# Substitutions in a nanobody against a DUF2384 protein

The target is a DUF2384 domain-containing protein from Betaproteobacteria.

Target sequence: MAGPLQRIATIKEGVQARRLGELSTALARPQEWLLQLLGLPRTTINRKIRNDQMLTTDQSERVLGLARLIGQVAAIVQQSGDPAGFNAAAWVSDWIEKPNPALGNRRPAEFMDTLAGQEVLAGLLAQMQTGAYA

Starting nanobody, numbered sequentially along the chain: QVQLVESGGGLVQPGGSLRLSCAASRSISANTAMGWYRQAPGKERESVASHLSPPRTYYADSVKGRFTISRDNAKNTVYLQMNSLKPEDTAVYYCTTFNFRTLEYSWGQGTQVTVSS

Here is the predicted structure of the unmutated complex.
């Protein structure tokens, strides 16, 4: 996982809006699903994609937050002996839509549109890694 | 660093078929997506198909029902079966891998597909 200084530099440079289309294609999910997940305004984002413009710092942080959750799951599984055929991005994409008892039976997807919500999810996944989860 | 090598391109008549292959120089993590982009002369590169894990695949609307992407992790290879080819499918086809950590593609050198009478 990249260090704190590298993450700050990446956020300040911004994420190109076209990366959202690439990310949704790679996840095999509709772009609208991703925009809704991250709370990104459709009209503004579609314009930025057409014009090859950058996301704002706040929007970029939310996109990078999804990438970080995927990386966190990949690291957890790798430490457990990385089973053949496991795909962290696919797992997160499914997990995020399933109601979770630790979240009051809400879907993790409902937490992805804010940085605070994303930190809640990162904490939940970290509990799985420490073995404190029941 | 992963190197991607495409093969299987060529000249084919409308309605014909081709199968593209892309070999990776080393094992590709199951935590990546592999796919195909294409670029026709004077146009921007566009996504054609992407494979994440079964059954998760993406296809551009223009190729749905005609193209099939598949992946053989043991051979570090992704395939694109292209059926019912049309002149508008003429393009250089690029194999790609997508890194979810960096949000970036790695690209092969491309293989030419020409659909012409």
């Amino acid at each position: 996982m990249a260090g704190p200084l590298q993450r700050i530099a990446t956020i300040k440079e911004g994420v190109q809006a076209r990366r959202l289309g690439e990310l949704s294609t790679a996840l095999a999910r509709p772009q609208e699903w991703l925009l809704q997940l991250l709370g990104l305004p459709r009209t503004t984002i579609n314009r930025k994609i057409r014009n090859d413009q950058m996301l704002t710092t706040d929007q970029s942080e939310r996109v990078l937050g999804l990438a970080r959750l995927i990386g966190q799951v990949a690291a957890i599984v790798q430490q457990s002996g990385d089973p053949a055929g496991f795909n962290a991005a696919a797992w997160v994409s499914d997990w995020i839509e399933k109601p979770n008892p630790a979240l009051g039976n809400r879907r993790p997807a409902e937490f992805m549109d804010t940085l605070a919500g994303q930190e809640v999810l990162a904490g939940l996944l970290a509990q799985m890694q420490t073995g404190a989860y029941a | 660093q992963v190197q991607l090598v495409e093969s299987g391109g060529g000249l084919v008549q409308p309605g014909g078929s081709l199968r593209l292959s892309c070999a990776a120089s080393r094992s590709i993590s199951a935590n990546t997506a592999m796919g195909w982009y294409r670029q026709a002369p004077g146009k921007e590169r566009e996504s054609v198909a992407s494979h994440l894990s079964p059954p998760r695949t993406y296809y551009a609307d223009s190729v749905k029902g005609r193209f099939t992407i598949s992946r053989d992790n043991a051979k570090n290879t992704v395939y694109l079966q292209m059926n019912s080819l049309k002149p508008e499918d003429t393009a250089v086809y690029y194999c790609t891998t997508f890194n979810f950590r960096t949000l970036e593609y790695s690209w092969g050198q491309g293989t030419q597909v020409t659909v012409s009478s």

All structures and binding outcomes here are computational estimates, and none has been measured.

## Candidate 1

Q: Does the binder substitution Y58->F damage binding to the target?

A: It does; predicted binding suffers greatly. In the parent (the best design so far), Y58 of CDR2 rests against target T25 and A28. Phenylalanine removes only the hydroxyl, yet the candidate has no reliable placement on the target. The contacts do not explain this sensitivity. The parent stays.

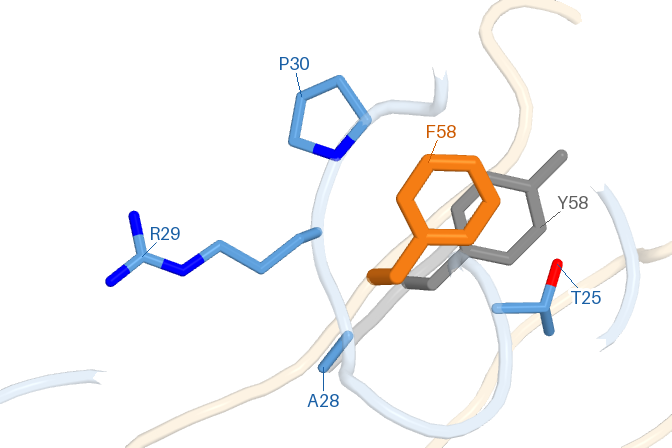
Y58->F near target T25, A28 and R29, with the old side chain gray, the new one orange and target residues blue. These views use one predicted model apiece and draw its polar contacts as dashes; the description keeps to bonds found in a majority of the models.

## Candidate 2

Q: In your opinion, does R56->A push the binder's affinity up or down?

A: Down, and far down, by prediction. R56 in CDR2 lies near the like-charged target R29, but packs against target A90 and forms a salt bridge with D94. Alanine cannot make that bridge, which may be why no convincing complex emerges. The substitution is dropped.

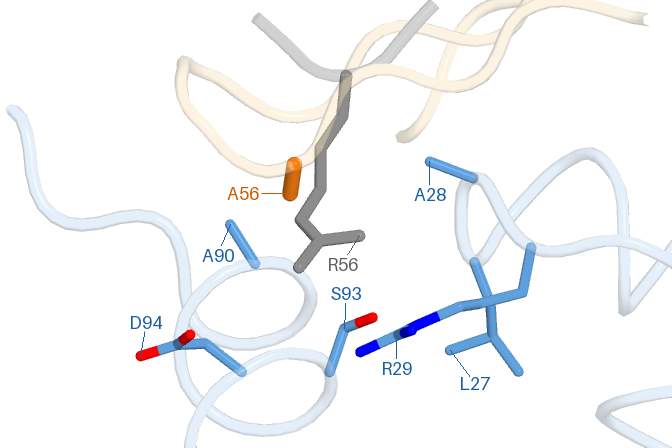
R56->A near target R29, A90 and D94.

## Candidate 3

Q: In what direction, if any, would R56->K with Y58->D move binding?

A: Steeply downward in the model, with no dependable binding geometry. Lysine keeps the charge but may reach target D94 less well, while aspartate removes the ring lying on target T25 and A28. Either CDR2 change could be responsible, and neither is kept.

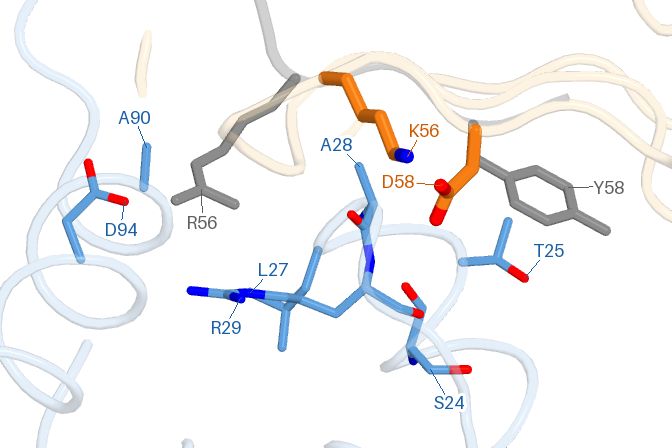
R56->K and Y58->D, overlaid on the parent's pose, near target T25, A28 and D94.

## Candidate 4

Q: Would R56->K with T57->I tighten or loosen the grip on the target?

A: Loosen it considerably, the prediction says. T57 in CDR2 only grazes target A28, so altering the salt bridge to target D94 seems the likelier cause. However, the candidate's placement is uncertain and neither substitution is tested alone. The parent stands.

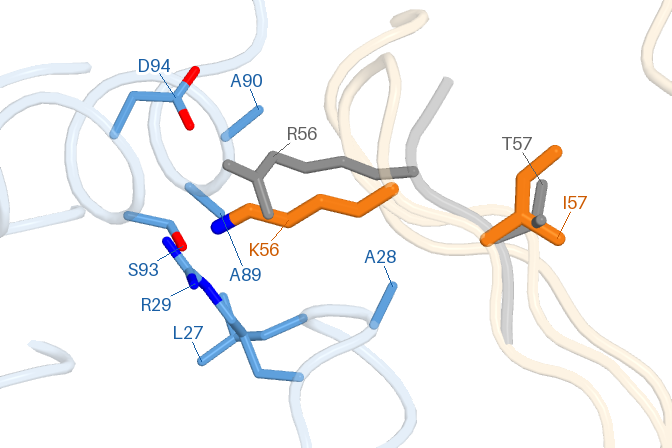
R56->K and T57->I, overlaid on the parent's pose, near target A28, R29 and D94.

## Candidate 5

Q: What is your verdict on Y105->D: a help, a hindrance, or neither?

A: A major hindrance to predicted binding. Y105 in CDR3 leans on target E22. Aspartate would put a negative charge beside that glutamate, so repulsion is plausible, though there is no trustworthy complex to confirm it. The candidate is set aside.

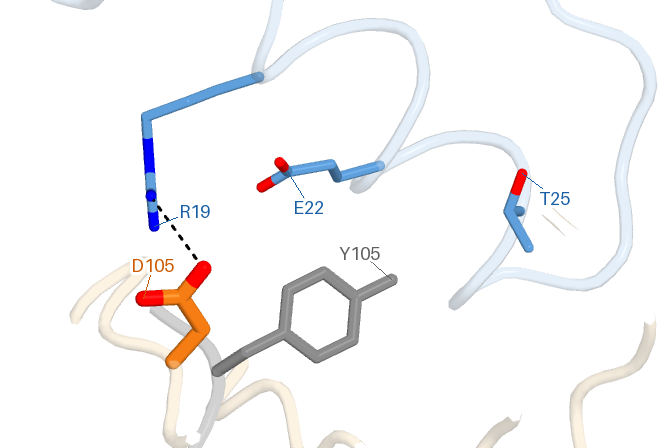
Y105->D near target R19, E22 and T25.

## Candidate 6

Q: Does Y58->V with L103->W improve complementarity at the interface?

A: No, computed binding worsens sharply, and the binder finds no clear position. Valine offers target T25 and A28 less surface than tyrosine does, and tryptophan may be too bulky where CDR3's L103 meets target A67. The effects cannot be separated, and both substitutions are discarded.

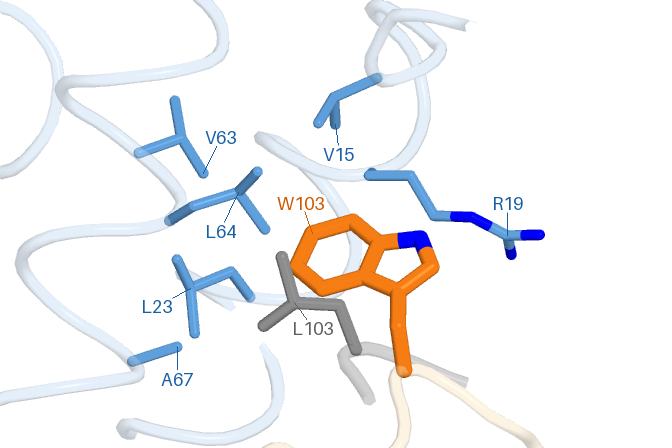
L103->W, overlaid on the parent's pose, near target V63, L64 and A67.

## Candidate 7

Q: In your assessment, does F98->M with L103->Y damage binding?

A: It does; modelled binding suffers badly, leaving the docking in doubt. In the parent's CDR3, F98 covers target L23 and A26, and L103 touches target A67. A flexible methionine or a larger, more polar tyrosine could each fit these nonpolar spots poorly. Neither is carried forward.

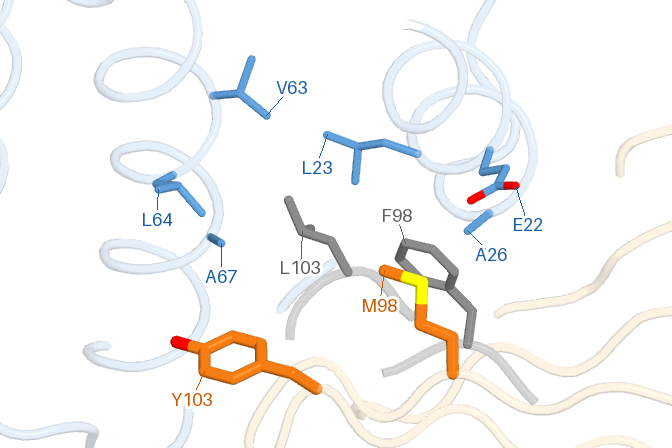
F98->M and L103->Y, overlaid on the parent's pose, near target L23, A26 and A67.

## Candidate 8

Q: Do you think T32->V with S53->R pushes affinity up or down?

A: Down, by a large predicted margin. T32 in CDR1 has a backbone hydrogen bond with target N87, and S53 in CDR2 brushes target N87 and A90. Arginine might crowd that area, or valine might shift CDR1, but without a credible complex both remain guesses. The parent is unchanged.

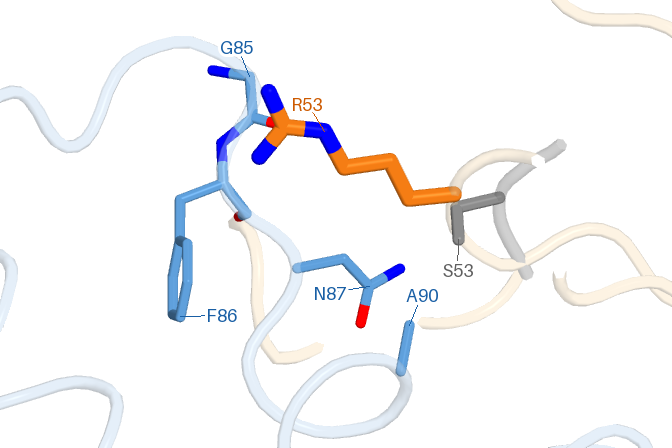
S53->R near target F86, N87 and A90.

## Candidate 9

Q: In what direction, if any, would N31->D move binding?

A: Upward, according to the prediction. N31 in CDR1 only skims target A74 and A88, whereas aspartate packs against A74. Meanwhile, binder L52 loses its backbone hydrogen bond to target N87. The new charge has no evident partner, so the contacts do not clearly explain the gain. This candidate becomes the parent.

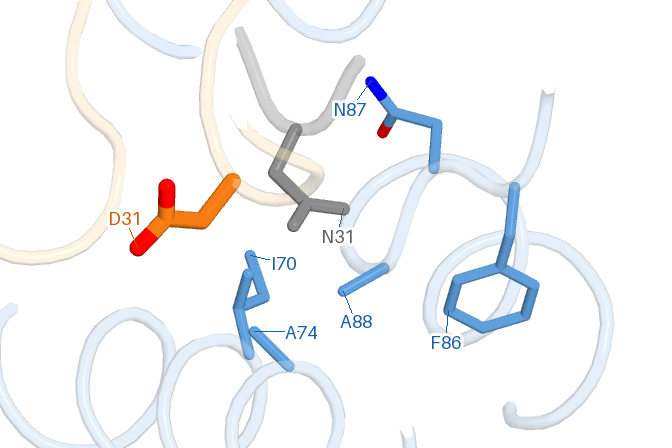
N31->D near target A74, N87 and A88.

## Candidate 10

Q: Would L52->R with L103->V tighten or loosen the grip?

A: Loosen it greatly, as modelled. In the parent, CDR2's L52 nestles among target L27, N87, A89 and A90. The candidate docks differently: R52 packs against and hydrogen-bonds to target Y133, while position 103 leaves target A67 for W91, D94, W95 and K98. A charge in leucine's largely nonpolar niche may drive the move, though valine could contribute. Both are rejected.

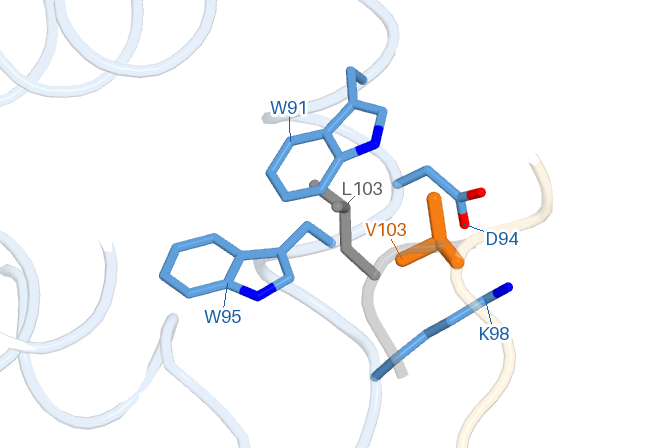
L103->V, with the parent overlaid on the new pose, near target W91, D94, W95 and K98.

## Candidate 11

Q: Is R56->H with Y58->Q a help, a hindrance, or neither?

A: A hindrance to computed binding. H56 still touches target A90, but a hydrogen bond replaces the salt bridge to D94. Q58 keeps the packing against target A28 and loses T25, and binder D31 slips off target A74. Binder S50, F98 and Y105 gain contacts with target T25 or E22, apparently too little to compensate. The parent stays.

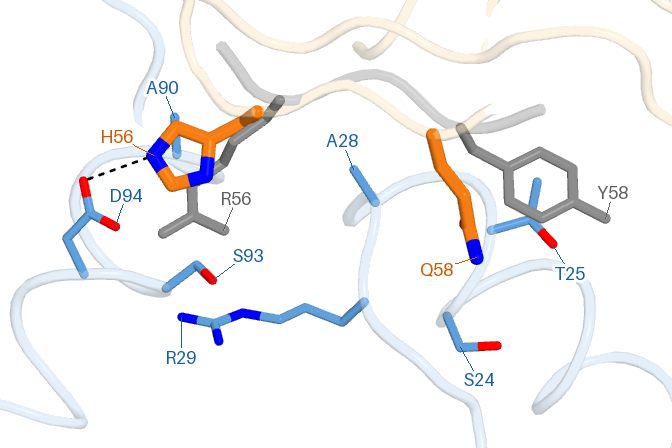
R56->H and Y58->Q near target T25, A28, A90 and D94.

## Candidate 12

Q: Does F100->L with L103->Q improve complementarity with the target?

A: No, predicted binding is far worse, and no arrangement is well supported. F100 in CDR3 fills a hydrophobic patch of target L23, A26, L27, I70 and A89. Leucine may underfill it, while glutamine brings a polar group to target A67. Neither is tested alone, and neither is kept.

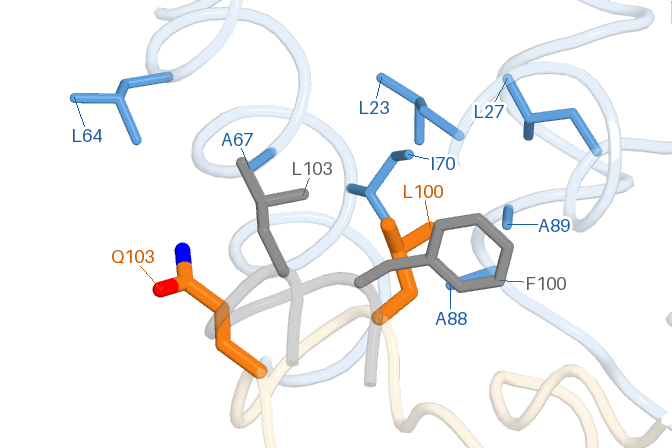
F100->L and L103->Q, overlaid on the parent's pose, near target L23, L27, A67 and I70.

## Candidate 13

Q: Would you judge that T32->P with S50->I damages binding?

A: It does; expected binding suffers heavily, and the complex is poorly defined. Proline may distort CDR1 at its backbone hydrogen bond with target N87, and isoleucine may crowd the spot where CDR2's small S50 meets target T25. The cause is unresolved, and both are dropped.

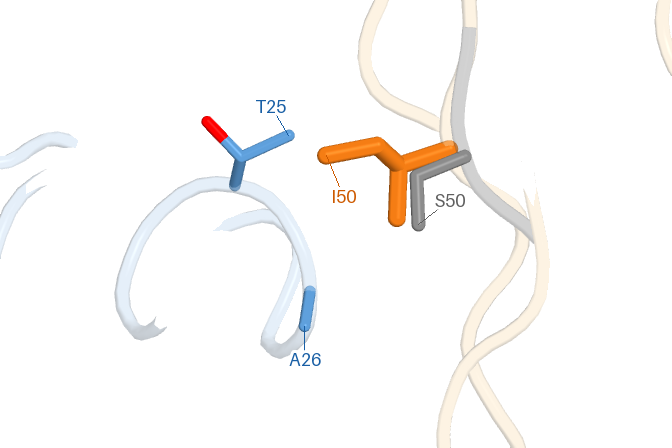
S50->I, overlaid on the parent's pose, near target T25 and A26.

## Candidate 14

Q: In your view, does T57->I with R101->E push affinity up or down?

A: Up, in the model. I57, like threonine, makes only glancing contact with target A28. In CDR3, R101 hardly reaches target A67, whereas E101 packs against target M1. Binder L52 regains its backbone hydrogen bond to target N87, binder R56 shifts its packing from target A90 to A28 and R29, and binder D31 eases off target A74.

Neither substitution can take sole credit, but tolerance of I57 here points toward R56->K as the problem in candidate 4. Both substitutions join D31 in the new parent.

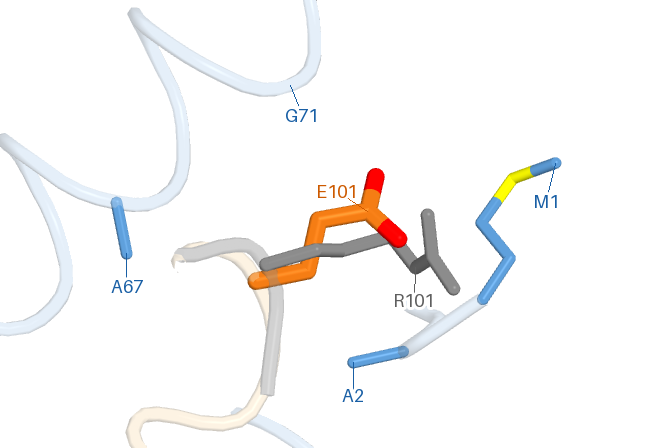
R101->E near target M1, A2, A67 and G71.

## Candidate 15

Q: In what direction, if any, would D31->N with Y105->S move binding?

A: Upward, by prediction. Where Y105 leans on target E22, serine hydrogen-bonds to both R19 and E22. The restored N31 lightly touches target I70, A74, A88 and A89, remaining peripheral like the parent's D31. Binder L103 gains packing against target V63, L64 and A67, while binder L52 loses its backbone bond to target N87.

A small, neutral hydroxyl side chain plausibly suits the charged pair and lets CDR3 settle closer, although its effect is not isolated. Both substitutions are kept.

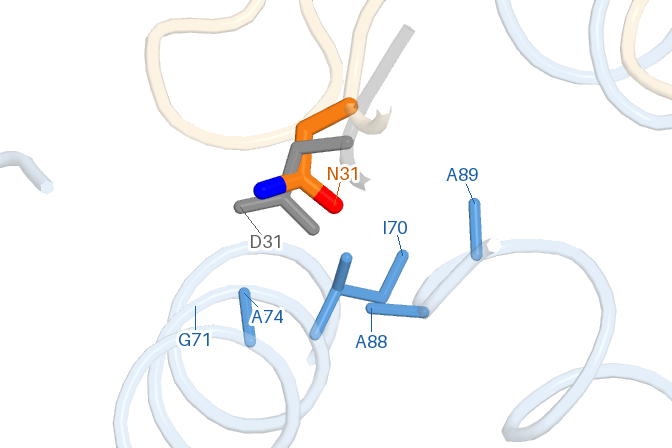
D31->N near target I70, A74, A88 and A89.

## The resulting design

Candidate 15 is the best overall, with predicted binding far better than the starting nanobody's. It carries T57->I, R101->E and Y105->S, with position 31 back to asparagine.

Final sequence: QVQLVESGGGLVQPGGSLRLSCAASRSISANTAMGWYRQAPGKERESVASHLSPPRIYYADSVKGRFTISRDNAKNTVYLQMNSLKPEDTAVYYCTTFNFETLESSWGQGTQVTVSS

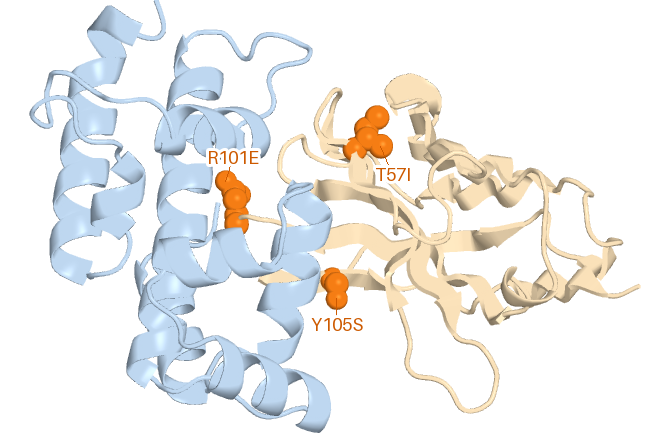
The final complex, with the target pale blue, the binder pale orange and side chains that differ from the start as orange spheres.

## What this target wants from a binder

The predictions favor a hydrophobic center. Binder F98 and F100 lay aromatic rings on target L23 and A26, binder L52 meets target L27, A89 and A90, and binder L103 covers target V63, L64 and A67. Those four change only in paired substitutions, so the evidence is more direct for binder R56, which bridges to target D94, and Y58, where even phenylalanine is predicted to bind far worse.

Around that center, the predictions favor a small, neutral hydrogen-bonding residue at binder 105, facing target R19 and E22. They also favor I57 together with E101, which ends up against target G71. Binder position 31 accommodates asparagine or aspartate.

They argue against replacing R56 or Y58 and against aspartate at 105. Less certainly, they disfavor charge at 52, loss of the rings at 98 and 100, replacement of leucine at 103, added bulk at 50 or 53, and valine or proline at 32.